# Fitting a nanobody to the edge of an Sm-like protein

A methionine lies on a strand of a putative snRNP Sm-like protein from Nitrososphaerota, its flexible, oily side chain close to the phenylalanines of a short helix. That patch and a neighbouring strand form the site for the nanobody followed here.

The target sequence: MSENFSMLFLKCINKKITLRMNNGKTINGMLVEYDEFMNMTLNDAREESNENFKNLGNTLIRGSSITAIVLPDEN

The starting nanobody: EVQLVESGGGLVQPGGSLTLSCAASGFWTEYFFHAWYRQAPGKKRELVAGVFIDGTPVYMDSVKGRFTISRDNAKNSVYLQMNSLRAEDTAVYYCAAEEDLSLAEIADYWGQGTLVTVSS

Computed backbone of the complex, before any changes:
């Protein structure tokens, strides 16, 4: 039995994750909530592009807009 | 029943590249979440990368930008392209599949493992 996939995102609650979006931009923020469709609520979210960033605050990210997910390493 | 068979492991120099392959036999469904895990000597097995049913990849931070996971549902296969390999990537790599990404505990399907050694 793996640490099973359900534990993966649970272990990342209240940790910073990074999402690549279908518009080519990157959003990072603290993961506070997620569902089976990969909709995610991030706190203190920031959208970054080459030389600029935009603070998004607390925001919902639709799973369908995510093209890649980067998770923090375990200890 | 699903059976997973890894291939592609071997000895490689630091900075080198390898492609791991995972072929599934038995029941294959596009609903499987597929992942690569690795276990180095004396360490716990850890997730490396996964790919969701819609092709969306997930990477652990330590491998982002160096590894690329992909799936080919027509060939019932999952691939891990590993570039810029480092000594700390040395491990036995395991392919895994899970039927549901809704976080329910599902019967896990695991391969036998393929050894990757990164050494000068």
């Amino acid at each position: 039995m793996s640490e099973n996939f359900s534990m993966l995102f649970l272990k990342c609650i209240n940790k910073k994750i990074t999402l690549r979006m279908n518009n080519g931009k990157t959003i990072n923020g603290m993961l506070v909530e997620y569902d089976e469709f990969m909709n995610m609520t991030l706190n203190d979210a920031r959208e970054e592009s080459n030389e600029n960033f935009k603070n998004l605050g607390n925001t919902l990210i639709r799973g369908s807009s995510i093209t890649a997910i980067v998770l923090p390493d375990e200890n | 029943e699903v059976q997973l068979v890894e291939s592609g492991g071997g000895l490689v120099q630091p900075g080198g590249s390898l492609t791991l392959s995972c072929a599934a036999s038995g029941f294959w469904t596009e609903y499987f979440f597929h992942a690569w895990y690795r276990q180095a000597p004396g360490k716990k097995r850890e997730l490396v990368a996964g790919v969701f049913i819609d092709g969306t990849p997930v990477y652990m931070d330590s491998v982002k930008g160096r590894f690329t996971i992909s799936r080919d549902n027509a060939k019932n296969s999952v691939y891990l392209q590993m570039n810029s390999l480092r000594a700390e990537d040395t491990a036995v790599y395991y392919c895994a599949a899970e039927e549901d990404l809704s976080l329910a505990e599902i019967a896990d399907y695991w391969g036998q493992g393929t050894l990757v050694t990164v050494s000068s």

Residues are numbered sequentially along each chain, without an antibody numbering scheme. All structures and outcomes here come from computation, and none has been measured in an experiment.

The methionine is the target's Met38, and the helix carries Phe5, Leu8 and Phe9. In the starting model, the nanobody's CDR2 covers this patch and pairs, backbone to backbone, with the target strand at Ile69 and Leu71. Each step makes replacements in the current lead, the best design so far, and is judged against it.

## CDR2 and the loops around it

Step 1 combines T56D+L101W and is predicted to destabilize the complex severely. In the current lead, binder Thr56 rests against target Met38, while Leu101 in CDR3 has no lasting contact. The variant cannot be placed reliably on the target. A charge beside the methionine may be costly, but the effect of the aspartate cannot be separated from that of the tryptophan.

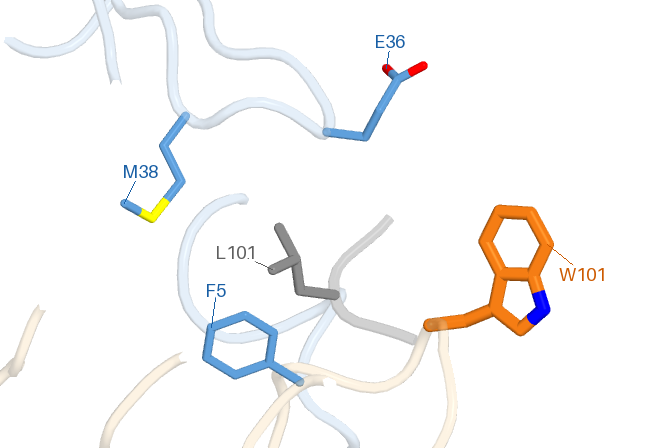
L101W is laid onto the earlier design's pose near target Phe5, Glu36 and Met38, with the old side chain gray, the new one orange and target residues blue. Here and below, any dashes link polar atoms that lie close in one sampled model; some don't hold up in repeat predictions, and the text doesn't count them.

E30S, in step 2, leaves the predicted stability about where it was. This CDR1 position makes no consistent contact as either glutamate or serine, so there is probably little to gain or lose. The starting design remains the current lead.

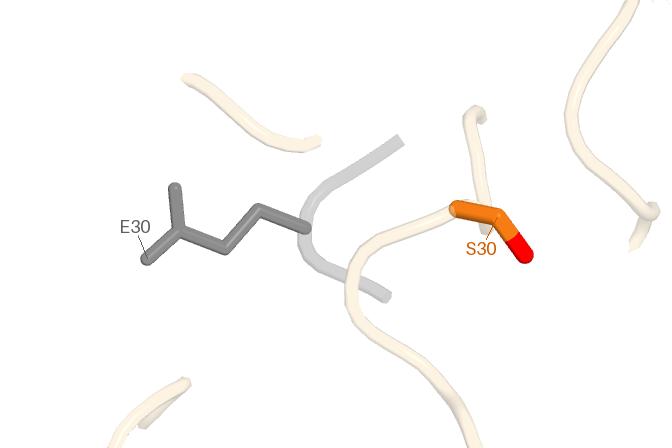
E30S is shown with the old binder laid onto the new pose and no target residue near enough to draw.

Step 3 tries E30S+V58A, and the prediction is a far less stable complex. Binder Val58 had been sitting against target Ile69 and Leu71, and the variant has no dependable binding arrangement. Since E30S alone makes little difference, the likely cause is that alanine is too short to cover these hydrophobic side chains.

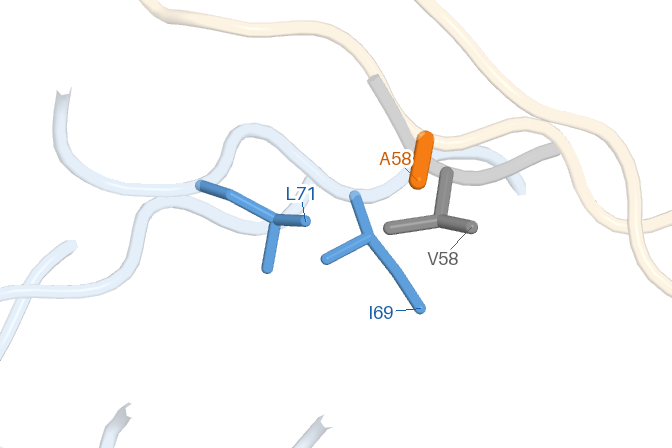
V58A is shown beside target Ile69 and Leu71.

Y59R, the replacement in step 4, is predicted to destabilize the complex. Tyrosine and arginine at this CDR2 position both form backbone hydrogen bonds with target Ile69 and Leu71, although the nanobody shifts. The unchanged bonds do not explain the loss.

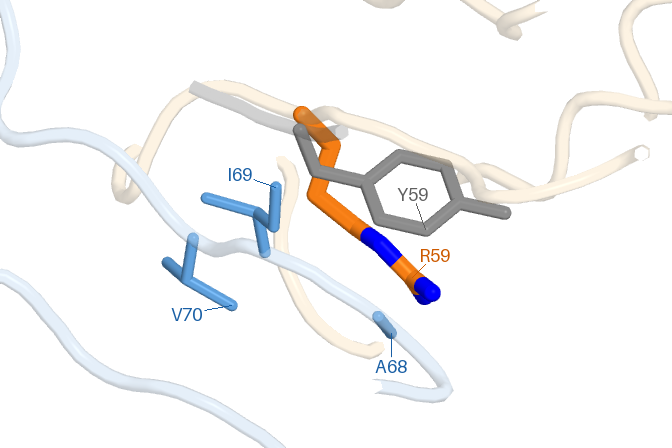
Y59R appears alongside target Ala68, Ile69 and Val70.

In step 5, F52R brings a large predicted destabilization. Binder Phe52 lies against target Phe5, Phe9 and Met38, linking the helix to the methionine, and with arginine the model finds no convincing placement. An aromatic ring suits such nonpolar surroundings, whereas a charged group would presumably give up its water for little in return.

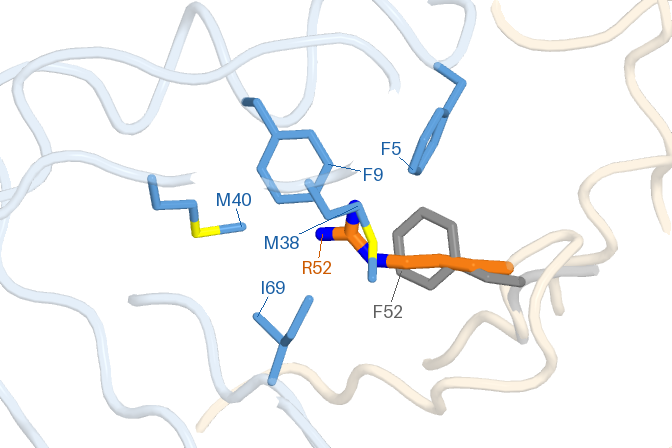
F52R is laid onto the earlier design's pose among target Phe5, Phe9, Met38, Met40 and Ile69.

Step 6 introduces P57L+L101R, which is predicted to stabilize the complex greatly and becomes the current lead. Binder Leu57 keeps proline's contact with target Ala68 and its backbone bond to Ile69, and adds a backbone bond to Thr67. Proline lacks an amide hydrogen, so leucine plausibly lets the strand pairing extend.

Meanwhile, binder Arg101 reaches target Glu36 and hydrogen-bonds to its backbone, where leucine had no regular partner, and binder Val58 loses touch with target Ile69. Either replacement, or both, could account for the gain.

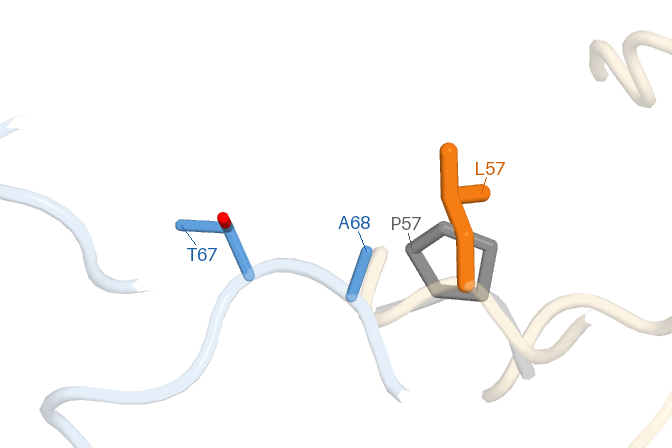
P57L is shown next to target Thr67 and Ala68.

## The hydrophobic patch between helix and strands

With F33D in step 7, the complex is predicted to be destabilized, and the current lead stays. Phe33 in CDR1 only grazes target Leu8. The aspartate instead meets target Phe5, as do binder Ala35 and Leu47 in a shifted arrangement, and binder Val58 regains target Ile69. The added contacts do not explain the result, though the shift may carry a cost of its own.

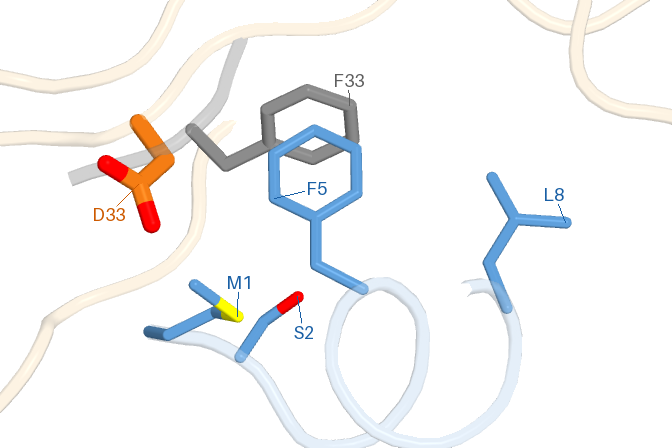
F33D is drawn with target Met1, Ser2, Phe5 and Leu8.

Step 8, D54I, is predicted to stabilize the complex and is carried forward. Binder Asp54 only brushes target Met38, while isoleucine settles against it. A branched hydrocarbon is probably a better neighbour for methionine than a carboxylate, which prefers to stay in water.

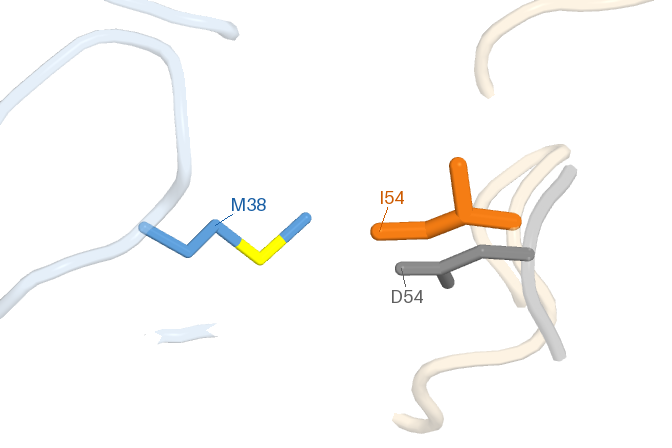
D54I is shown beside target Met38.

F52D follows in step 9 and is predicted to destabilize the complex sharply. The binder's aspartate keeps target Met38 but gives up Phe5 and Phe9, and the nanobody moves. Its Ile54 leaves Met38, its Phe33 meets Phe5, and its Lys44 forms a salt bridge with target Glu74 while nearing the like-charged Lys11. Both charges have now fared badly at position 52, which suggests that the ring's nonpolar bulk is what matters.

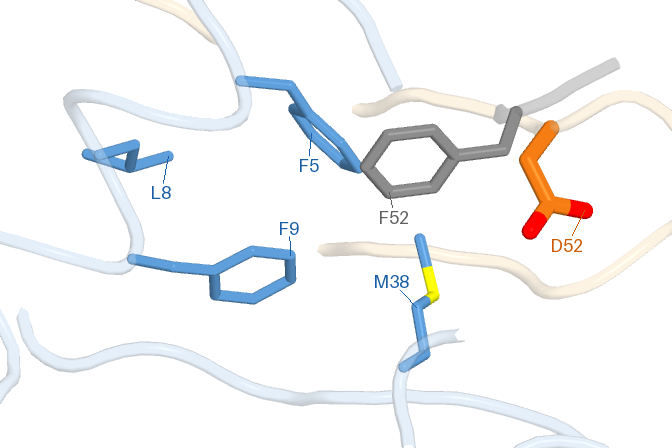
F52D appears among target Phe5, Leu8, Phe9 and Met38.

For V58F, in step 10, the predicted destabilization is large. Binder Val58 touches only Leu71 of the target, whereas phenylalanine also reaches Leu8 and Ile69. Elsewhere, binder Phe32 loses target Phe5. Touching more of the target need not mean fitting it better, and the ring may be too bulky for the space beside the paired strands.

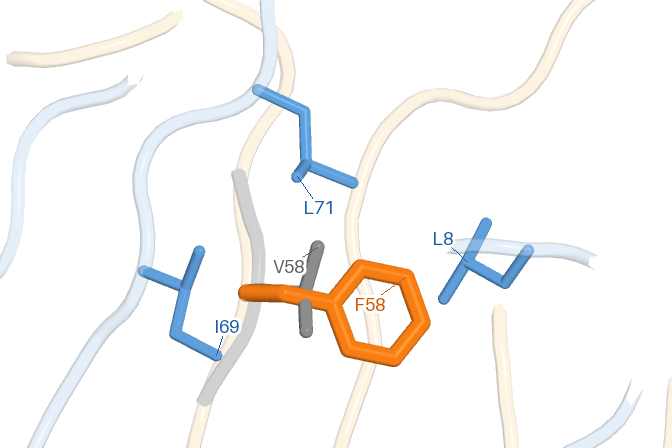
V58F is shown with target Leu8, Ile69 and Leu71.

## The target's N-terminus

Step 11 returns to F33D, which this time is predicted to stabilize the complex and joins the current lead. In place of phenylalanine's glancing contact with target Leu8, the aspartate lies against Met1, Ser2 and Phe5 and hydrogen-bonds to the Ser2 backbone. Binder Leu47 gains target Phe5, binder Phe52 gains target Met1, and binder Glu98 bonds to target Ser2, although binder Phe32 lets go of Phe5.

A carboxylate is a natural partner for exposed backbone amides near the start of a helix. Yet the only sequence difference from step 7 is Ile54, which perhaps steadies the nanobody in an orientation that allows this bond. The value of a replacement can depend on the rest of the design.

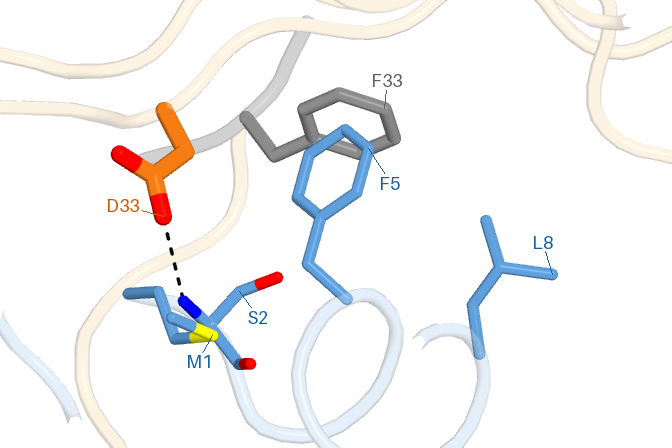
F33D is seen near target Met1, Ser2, Phe5 and Leu8.

R101I, in step 12, is predicted to destabilize the complex. By now binder Arg101 only skims target Glu3, and isoleucine finds no steady partner. The clearer losses are elsewhere: binder Asp33 parts from target Ser2, hydrogen bond included, and binder Phe52 from target Met1. Arginine may help indirectly, perhaps through attraction to nearby acidic target residues.

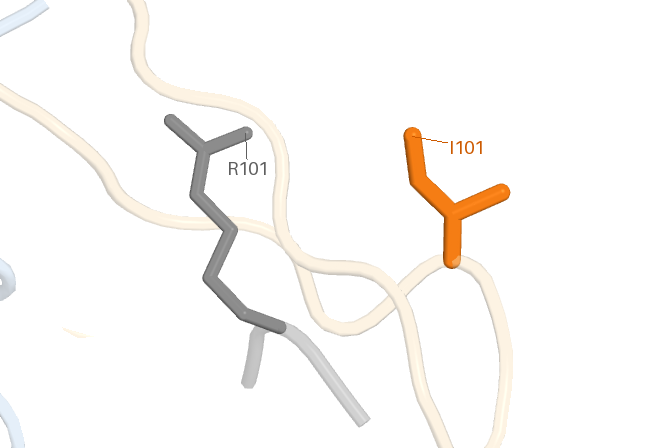
R101I is shown with the old binder laid onto the new pose and no target residue within drawing distance.

## Along the paired strands

Step 13 makes Y59A, with destabilization as the predicted result. The binder's backbone bonds to target Ile69 and Leu71 survive, as they did with arginine, so again the contacts offer no explanation. Tyrosine favors extended strands and may help hold this part of the nanobody in shape.

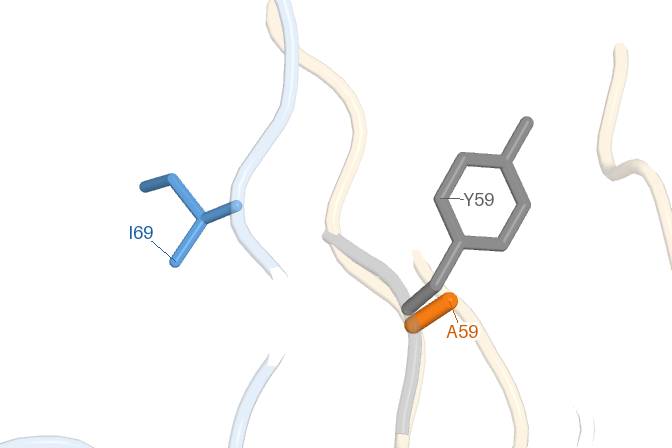
Y59A is drawn beside target Ile69.

In step 14, G55D is predicted neither to stabilize nor to destabilize the complex appreciably, and it is not kept. Glycine and aspartate at this binder position both make only slight contact with target Thr67, so the added charge probably stays in solvent.

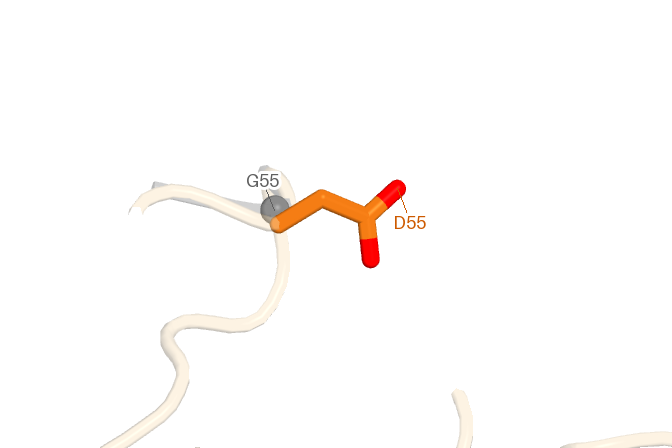
G55D is shown with no target residue close enough to draw.

T56F, in step 15, is predicted to destabilize the complex strongly. Binder Thr56 nestles against target Met38, Ile66 and Ile69. Phenylalanine touches the same residues, but binder Ile54 loses its contact with Met38. The ring seems to crowd a space that the compact threonine already fills.

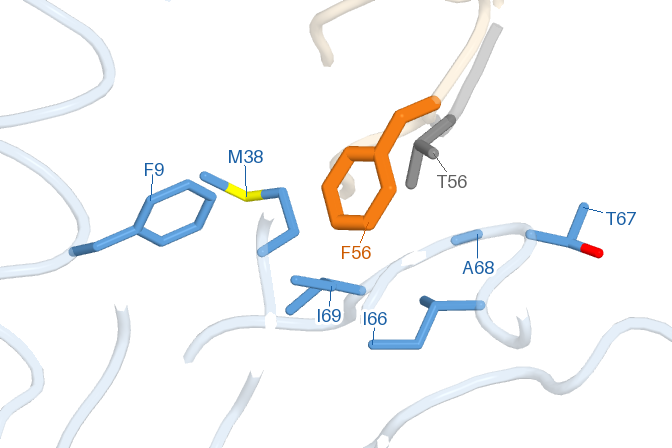
T56F appears among target Phe9, Met38, Ile66, Thr67, Ala68 and Ile69.

Step 16 pairs V58I+D100N, and the complex is predicted to be less stable. Binder Ile58 extends valine's contact with target Leu71 to Leu8, Phe9 and Ile69, while position 100 in CDR3 trades faint contact with target Met1 and Ser2 for faint contact with Asn4. Binder Asp33 loses its hold on target Ser2, and binder Leu47 leaves target Phe5. Crowding at position 58 would agree with step 10, but D100N may contribute too.

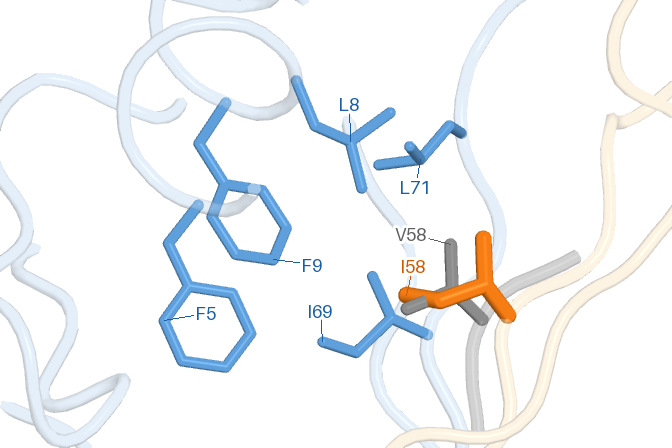
V58I is shown with target Phe5, Leu8, Phe9, Ile69 and Leu71.

Step 17 tests V58A alone, which is predicted to destabilize the complex greatly. The nanobody shifts, leaving its alanine against target Phe5 instead of Leu71. Binder Tyr37 meets target Glu3 and, like binder Glu98, bonds to the Phe5 backbone, but binder Asp33 and Phe52 lose target Ser2 and Met1, respectively. As in step 3, alanine appears too small to keep the interface seated.

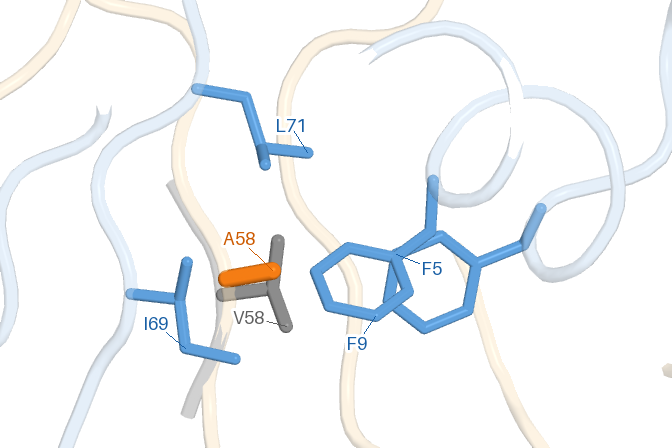
V58A is drawn with target Phe5, Phe9, Ile69 and Leu71.

## The interface as a whole

The best design is the one from step 11. It carries F33D+D54I+P57L+L101R and is predicted to form a far more stable complex than the starting nanobody.

Its sequence: EVQLVESGGGLVQPGGSLTLSCAASGFWTEYFDHAWYRQAPGKKRELVAGVFIIGTLVYMDSVKGRFTISRDNAKNSVYLQMNSLRAEDTAVYYCAAEEDRSLAEIADYWGQGTLVTVSS

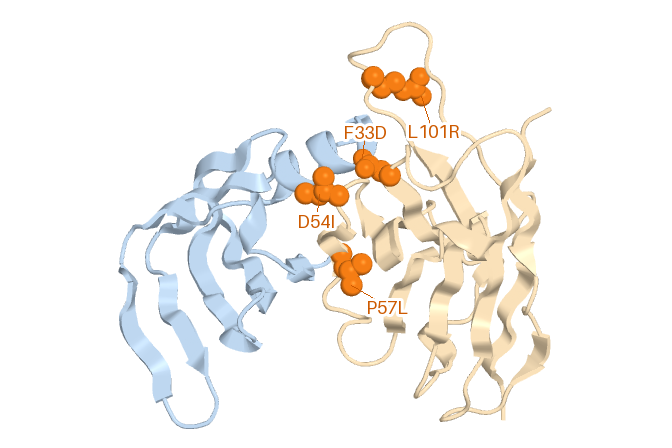
The whole final complex is shown with the target pale blue, the binder pale orange and the side chains that differ from the start as orange spheres.

The predictions favor a binder that pairs its backbone with the target strand from Thr67 to Leu71 and covers the adjoining hydrophobic patch. On the binder, that means an aromatic ring at position 52, a nonpolar side chain at 54, compact threonine at 56, valine at 58 and tyrosine at 59. Leu57 and Arg101 are favored together, and arginine outperforms isoleucine at 101. With Ile54 in place, aspartate at 33 adds a polar hold on the target's N-terminus.

The same predictions argue against charge at binder position 52, a large ring at 56, and either shrinking or enlarging the valine at 58. Positions 30 and 55 tolerate the replacements tried. In these models, side chains that fit without disturbing their neighbours count for more than side chains that simply touch more of the target.